# A nanobody at the strand edge of a glutaredoxin domain

A lysine on a β-strand was the most distinctive residue of this site: it paired its backbone with one nanobody residue while a tyrosine rested against it. It belonged to the target, a glutaredoxin domain-containing protein from Micrococcales. All structures and outcomes described here were predicted by computation, and none was measured.

Target sequence: MTPPTTMLDIPRTAHAEPEITIYGPEQCPNCEKAMGLFDRNKIAYTKITIEPGDKDHRYITEELGYTAAPVIVLTFTSGANPHTVHWGGHRMDMLMATKSLVANIRAAAEAETADEAVPVSA

Starting nanobody: EVQLVESGGGLVQAGGSLRLFCAASGFTFRYAAMAWLRQAPGKRREWVADIRFNGSTNYADSVKDRFTISRDNAKNTVSLQMNSLKPEDTAIYFCARIVAYLYIGGKVIGREYDYWGQGTQVTVSS

Structure prediction before any mutation:
């Protein structure tokens, strides 16, 4: 069992948006809350519907150690050492930290494209 | 071992109808989301329709109002009723199990499939 995840485990910025995976049953009100926040902020995610006894259910319960949906996994693949941040249950603090991270990444990306001004006219 | 076996394909005149069947085994069918896809000659495999565990359905625009996907949890089957068939519907039709939905802005922008059938040929002559 890992120690409880806190919002301090989410970086304030990163080079790329993390891959976001939401694990939960088809009928999952707290999954819908997380999905709604991501939807309103145009944040992409994958929803994996879990069933008791399938490999995804065993992954979140046995490997990650969670018993309450949603289980949300952020996967950071930029840089030399990919890693994940994950939590179980309804965690508005984690969702807001994720939203802030994505907003910071997008703001940095917009600053970079502003430096790439349109080609010099002939 | 998961198996998906399609049947019901064949040759049909434009304007006609066909019903495809997909027999599923090796997993708990009533909890699964299932899809029909098709691949026309020289084209990429494209999603046609899907059905969630609770019977909710989605359709590609090209087949909406002509095709109906349904499921029978007692028989572990998914069906595709195809009406008003057009030559453009000519393809190999595949049954698949959906493992994930990809979302942005509340819209499904992608689906991932972990198991596929071998396909059944549908040919619509003009």
């Amino acid at each position: 069992m890992t120690p409880p995840t806190t919002m301090l485990d989410i970086p304030r910025t990163a080079h790329a948006e993390p891959e976001i995976t939401i694990y939960g049953p088809e009928q999952c009100p707290n999954c819908e809350k997380a999905m709604g926040l991501f939807d309103r902020n145009k944040i992409a995610y994958t929803k994996i519907t879990i069933e008791p006894g399938d490999k995804d259910h065993r992954y979140i319960t046995e490997e990650l150690g969670y018993t309450a949906a949603p289980v949300i996994v952020l996967t950071f693949t930029s840089g030399a050492n990919p890693h994940t941040v994950h939590w179980g249950g309804h965690r508005m603090d984690m969702l807001m930290a994720t939203k802030s991270l994505v907003a910071n990444i997008r703001a940095a990306a917009e600053a970079e494209t502003a430096d790439e001004a349109v080609p010099v006219s002939a | 071992e998961v198996q998906l076996v399609e049947s019901g394909g064949g040759l049909v005149q434009a304007g006609g109808s066909l019903r495809l069947f997909c027999a599923a085994s090796g997993f708990t069918f009533r909890y699964a989301a299932m899809a029909w896809l098709r691949q026309a000659p020289g084209k990429r495999r494209e999603w046609v329709a899907d059905i969630r565990f609770n019977g909710s359905t989605n359709y590609a625009d090209s087949v909406k109002d002509r095709f109906t996907i349904s499921r029978d949890n007692a028989k572990n089957t998914v069906s595709l009723q195809m009406n008003s068939l057009k030559p453009e519907d000519t393809a190999i039709y595949f049954c698949a199990r959906i493992v994930a939905y990809l979302y942005i802005g509340g819209k499904v922008i992608g689906r991932e499939y972990d198991y596929w059938g071998q396909g059944t040929q549908v040919t619509v002559s003009s």

Numbering runs sequentially along each chain and follows no antibody scheme. In the starting complex, Tyr101 and Tyr103 of the binder's CDR3 formed backbone hydrogen bonds with that lysine, Lys47, and with target Tyr45, while binder Ile104 lay against target Ala44. In CDR2, Arg52 made a salt bridge with target Glu26. Each binder mutant below was compared with its parent, the best design up to that point.

## 1. L102P

In models of the complex, the L102P mutant bound far less favorably than the parent. Leu102 in CDR3 had only brushed target Tyr45 and Thr46, but it sat between the two residues paired with the target strand. The mutant had no reliable pose, perhaps because proline's ring distorted this extended backbone. Leucine was kept.

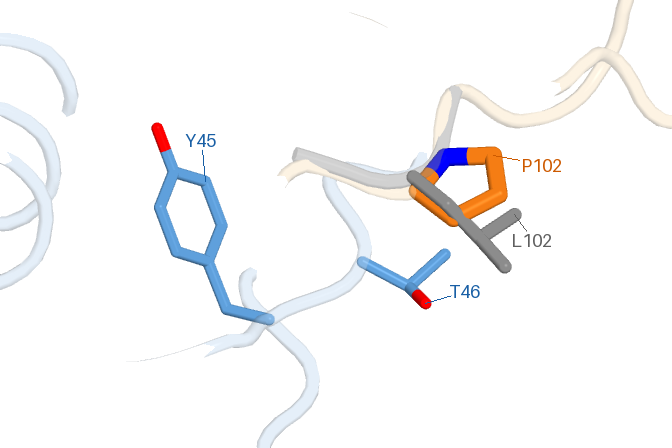
L102P beside target Tyr45 and Thr46, with the old side chain in gray, the new one in orange and target residues in blue. In every panel, a dashed line is a polar contact in that particular model; the discussion ignores those that don't recur across predictions.

## 2. Y31I and G105E

With Y31I and G105E, the predicted association was far weaker, and the parent stood. Tyr31 in CDR1 had rested on target Glu51, and Gly105 in CDR3 had grazed target Asp39 and Lys42. The mutant could not be placed with confidence. A glutamate near Asp39 may have been repelled, but the effects of the two mutations were not separated.

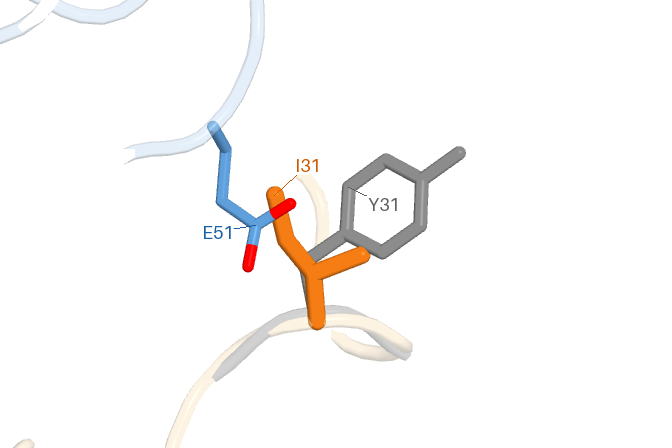
Y31I near target Glu51, with the mutant laid onto the parent's pose.

## 3. F53W and G106K

The F53W and G106K mutant was predicted to bind more loosely than the parent and was set aside. Phe53 in CDR2 had lain against target Glu26 and Gln27, and the backbone of Gly106 in CDR3 had hydrogen-bonded to target Asp39. Added bulk at either position could have been responsible, and no dependable pose emerged to show which.

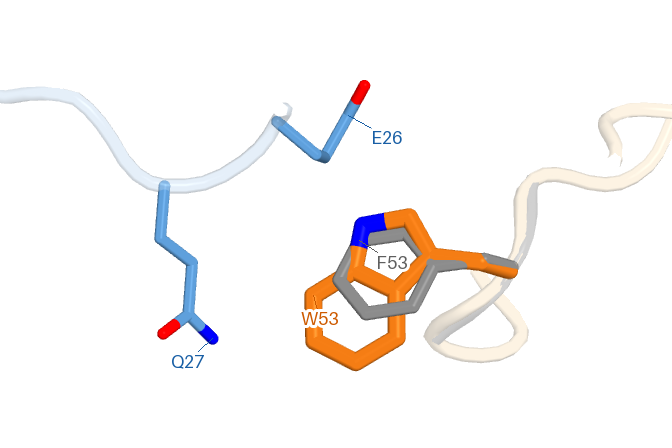
F53W near target Glu26 and Gln27, superimposed on the parent's pose.

## 4. A32S

After A32S, the computed affinity was about the same. Neither alanine nor serine at this CDR1 position made a lasting contact with the target, so the added hydroxyl apparently had little to gain or disturb. The parent was retained.

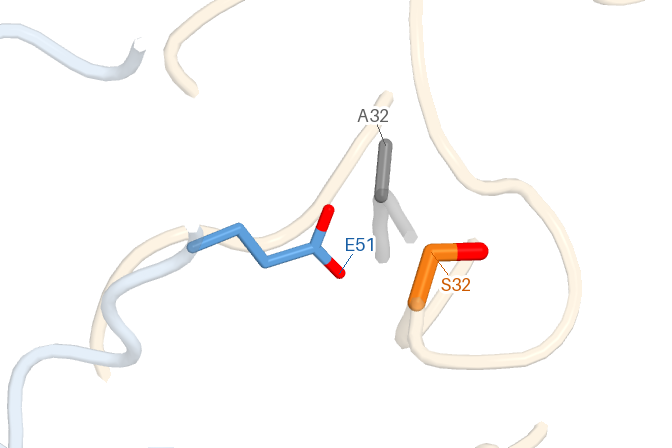
A32S shown with target Glu51.

## 5. A100R

Once A100R was made, the binder was expected to grip far more loosely, and the mutation was dropped. Ala100 in CDR3 had lightly touched Thr46, Lys47 and Ile48 on the target strand. The mutant's placement was uncertain; a long, charged side chain probably fitted poorly so near the paired backbones.

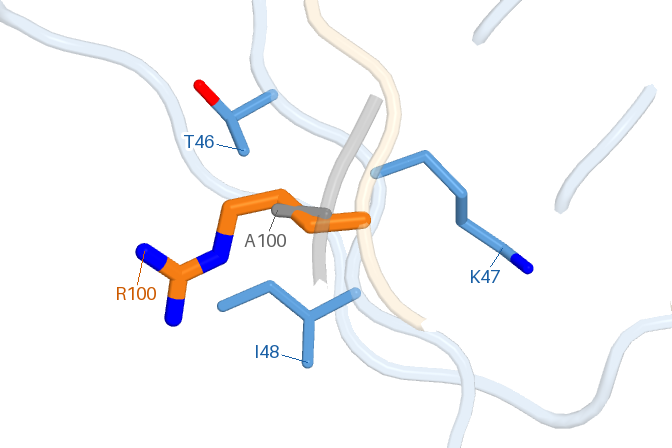
A100R beside target Thr46, Lys47 and Ile48.

## 6. Y103G

In the modelled complex, the Y103G mutant bound much less favorably than the parent. Besides its backbone pairing, binder Tyr103 had nestled against target Met35, Tyr45 and Lys47. Glycine gave no convincing pose, presumably because it removed a broad aromatic surface and loosened the backbone as well. Tyrosine stayed.

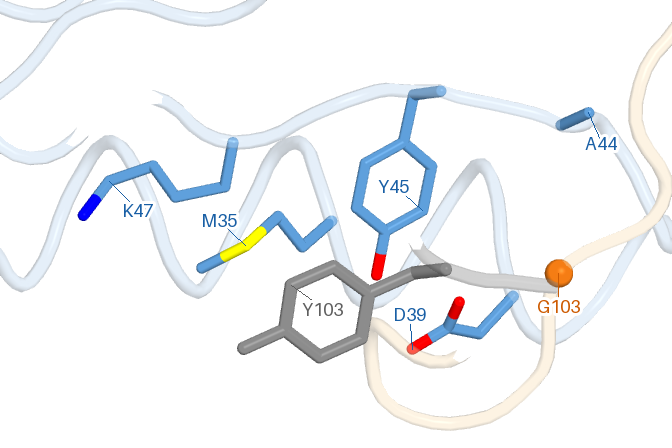
Y103G among target Met35, Asp39, Ala44, Tyr45 and Lys47.

## 7. G106P and V108D

In the G106P and V108D mutant, predicted binding was far weaker, and neither CDR3 mutation was kept. Proline lacks the amide hydrogen that binder Gly106 probably offered to target Asp39. Binder Val108 had no steady target contact, although a charge there might have unsettled the loop. No trustworthy pose was found, and either mutation could have caused the loss.

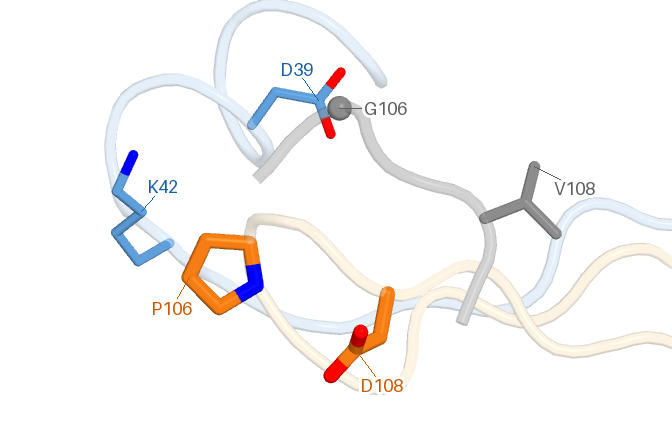
G106P and V108D near target Asp39 and Lys42, laid onto the parent's pose.

## 8. G105I

G105I was flagged in the predictions as far looser than the parent. Binder Gly105 had only skimmed target Asp39 and Lys42, yet replacing it alone left the complex without a well-defined arrangement. The loop may have needed glycine's small size or its unusual backbone angles, neither of which a β-branched isoleucine offers. Glycine was retained.

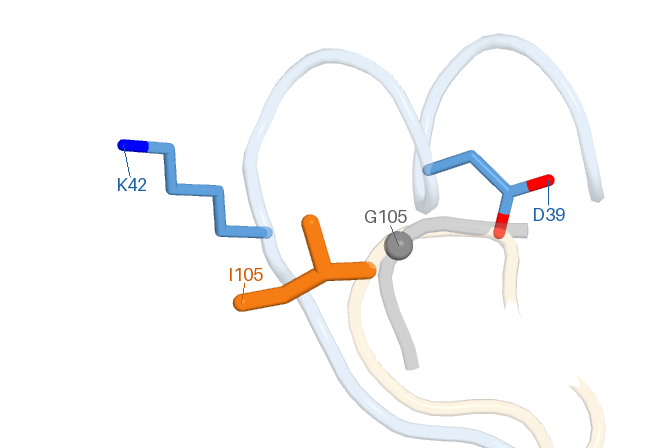
G105I beside target Asp39 and Lys42.

## 9. Y101G

After Y101G, the predicted affinity was higher, and this mutant became the parent. The backbone hydrogen bond from this CDR3 position to target Lys47 survived the loss of the ring. Elsewhere in CDR3, Arg97 gained a salt bridge with target Glu51. The benefit may therefore have been indirect, arising from a small resettling of the loop in this particular sequence.

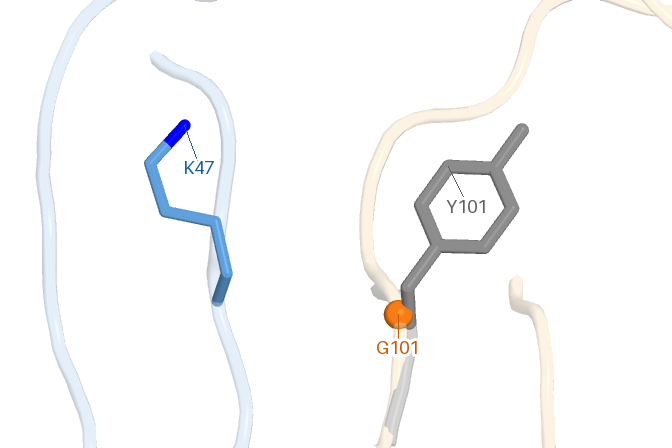
Y101G opposite target Lys47.

## 10. A32S and A100V

Once A32S and A100V were made, the binder was expected to grip more tightly, and both were carried forward. Binder Ala100 had by now settled against target Ile48, and valine kept that contact with more nonpolar surface. Binder Ser32 lightly met target Glu26, where alanine had lacked a steady partner, and binder Phe53 gained a backbone hydrogen bond to the same glutamate. The earlier neutrality of A32S hinted at a role for valine, but that comparison had used a different parent, so the gain belonged to the pair.

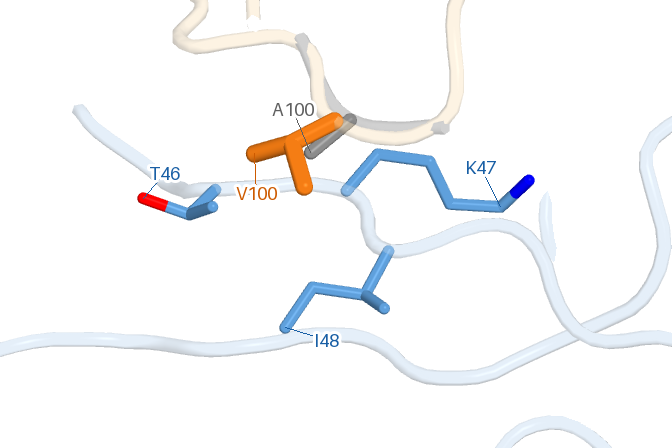
A100V beside target Thr46, Lys47 and Ile48.

## 11. Y31N

In models of the complex, the Y31N mutant bound more favorably and became the new parent. Tyr31 in CDR1 had by this stage made only glancing contact with target Glu26 and Gln27, and asparagine did the same. The contacts did not explain the gain.

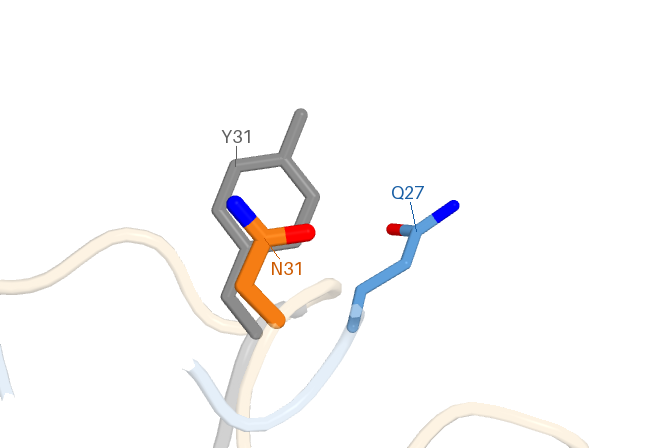
Y31N near target Gln27.

## 12. S32N

In the S32N mutant, the computed association was weaker than in the parent. Whereas binder Ser32 had grazed target Glu26, asparagine hydrogen-bonded to target Glu51, and binder Asn31 gained a hydrogen bond to target Gln27. These additions did not account for the decline, though new polar bonds do not always repay the cost of shedding water. Serine was kept.

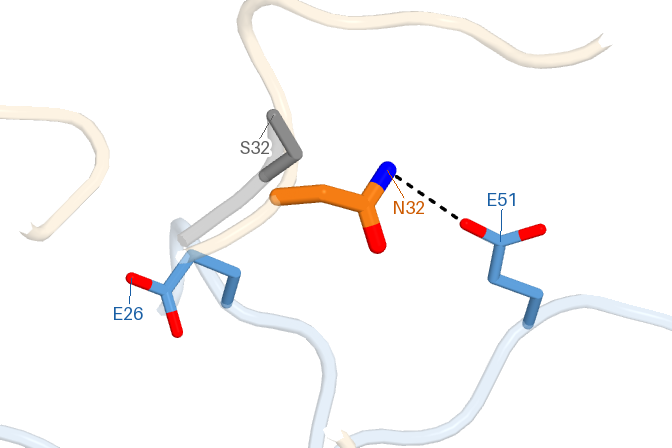
S32N with target Glu26 and Glu51.

## 13. L102G

L102G was predicted to be far looser than the parent and was not adopted. Binder Leu102 had still made only slight contact with target Tyr45 and Thr46, but the mutant could not be positioned reliably. Both flexible glycine and rigid proline are poor strand formers, which suggested that leucine helped hold CDR3 in shape for pairing.

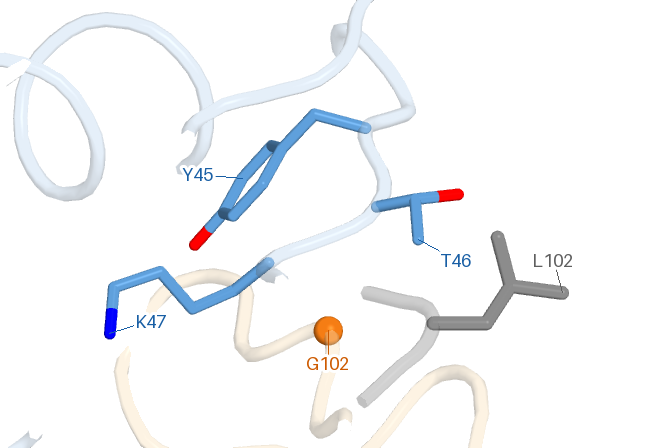
L102G near target Tyr45, Thr46 and Lys47, superimposed on the parent's pose.

## 14. F53R

After F53R, the modelled affinity was far lower, and phenylalanine stayed. Arginine still lay against target Glu26 and Gln27, but the backbone hydrogen bond to Glu26 disappeared. So did a salt bridge that binder Arg52 had by then formed with target Glu32. Although the patch was acidic, a second arginine may have displaced its already well-paired neighbor.

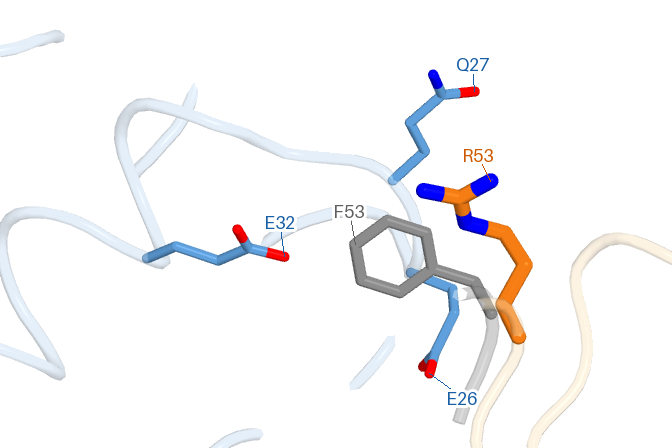
F53R with target Glu26, Gln27 and Glu32.

## 15. G101Y

Once G101Y restored the original tyrosine, the binder was expected to grip about as tightly as the parent. The backbone bond to target Lys47 persisted, although binder Tyr103 no longer leaned on that lysine and binder Gly106 lost its bond to target Asp39. The contacts did not show why these losses cost so little. Glycine was retained, but its earlier advantage seemed to depend on the surrounding sequence.

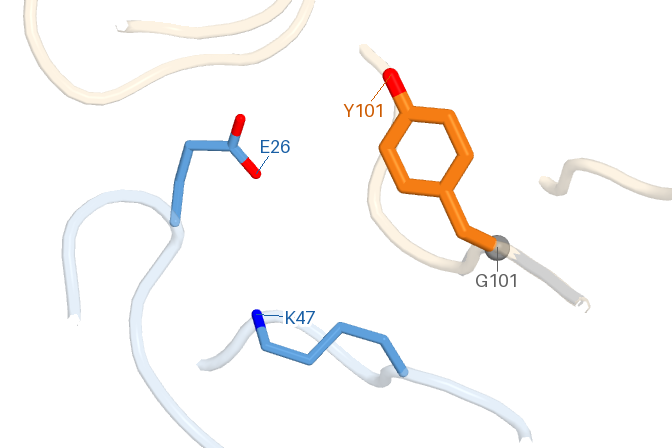
G101Y with target Glu26 and Lys47.

## 16. S32F and R97S

In the modelled complex, the S32F and R97S mutant bound less favorably, and the parent stood. Binder position 32 exchanged a light touch on target Glu26 for packing against target Thr49 and Glu51, while binder Ser97 had no lasting contact in place of arginine's salt bridge to Glu51. The lost ion pair, the ring beside a carboxylate, or both may have been costly.

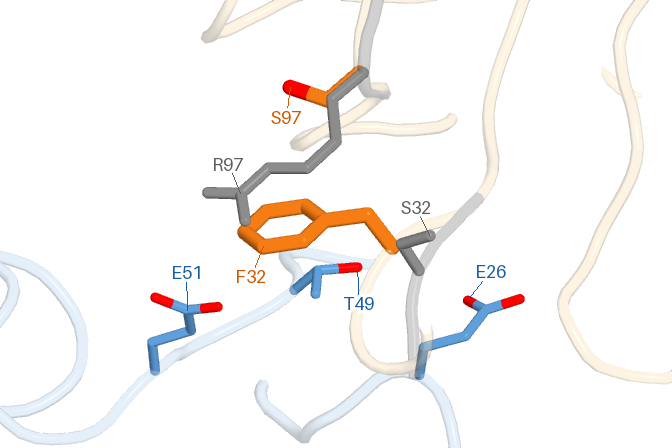
S32F and R97S with target Glu26, Thr49 and Glu51.

## 17. G106Y

In the G106Y mutant, predicted binding was far weaker, and glycine was kept. The backbone of binder Gly106 had hydrogen-bonded to Asp39 on a target helix, whereas the mutant had no credible pose. That close approach probably required glycine's size or flexibility, consistent with the two double mutants altered here.

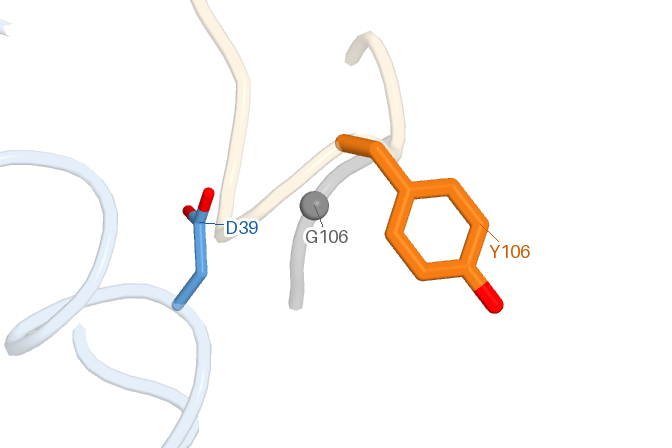
G106Y near target Asp39, laid onto the parent's pose.

## The best design and what the target favored

The best design was the mutant of section 11, which carried Y31N, A32S, A100V and Y101G. It was predicted to bind far better than the start, with a confidently modelled interface.

Final sequence: EVQLVESGGGLVQAGGSLRLFCAASGFTFRNSAMAWLRQAPGKRREWVADIRFNGSTNYADSVKDRFTISRDNAKNTVSLQMNSLKPEDTAIYFCARIVVGLYIGGKVIGREYDYWGQGTQVTVSS

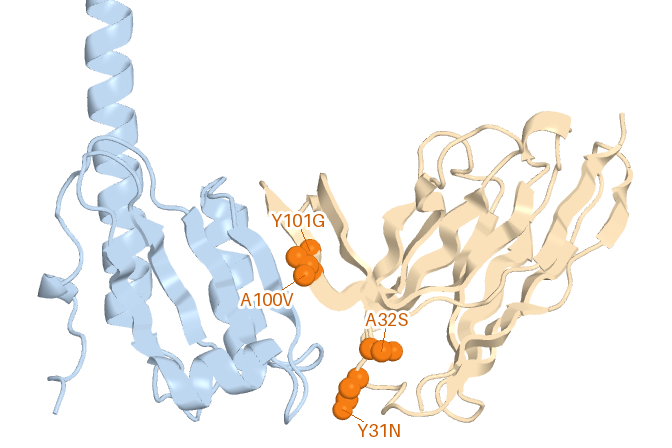
The whole final complex, with the target in pale blue, the binder in pale orange and side chains that differ from the start as orange spheres.

The predictions favored a CDR3 running along the target strand, with the backbones of binder Val99, Gly101 and Tyr103 paired to target Thr49, Lys47 and Tyr45. Nonpolar side chains accompanied this pairing: a compact valine at binder position 100 against target Ile48, the Tyr103 ring against target Met35, Tyr45 and Lys47, and Ile104 against target Ala44. Binder position 101 accepted either glycine or tyrosine in the final sequence.

Around the strand, the preferred designs answered target Glu26 and Glu32 with binder Arg52, and target Glu51 with binder Arg97. They kept phenylalanine at binder position 53 and small polar residues, asparagine and serine, at 31 and 32.

The predictions disfavored arginine at binder positions 53 and 100, residues larger than serine at 32, and removal of the Tyr103 ring. They also argued against replacing binder Leu102, Gly105 or Gly106, which offered the target little surface but appeared to give CDR3 the shape this site required.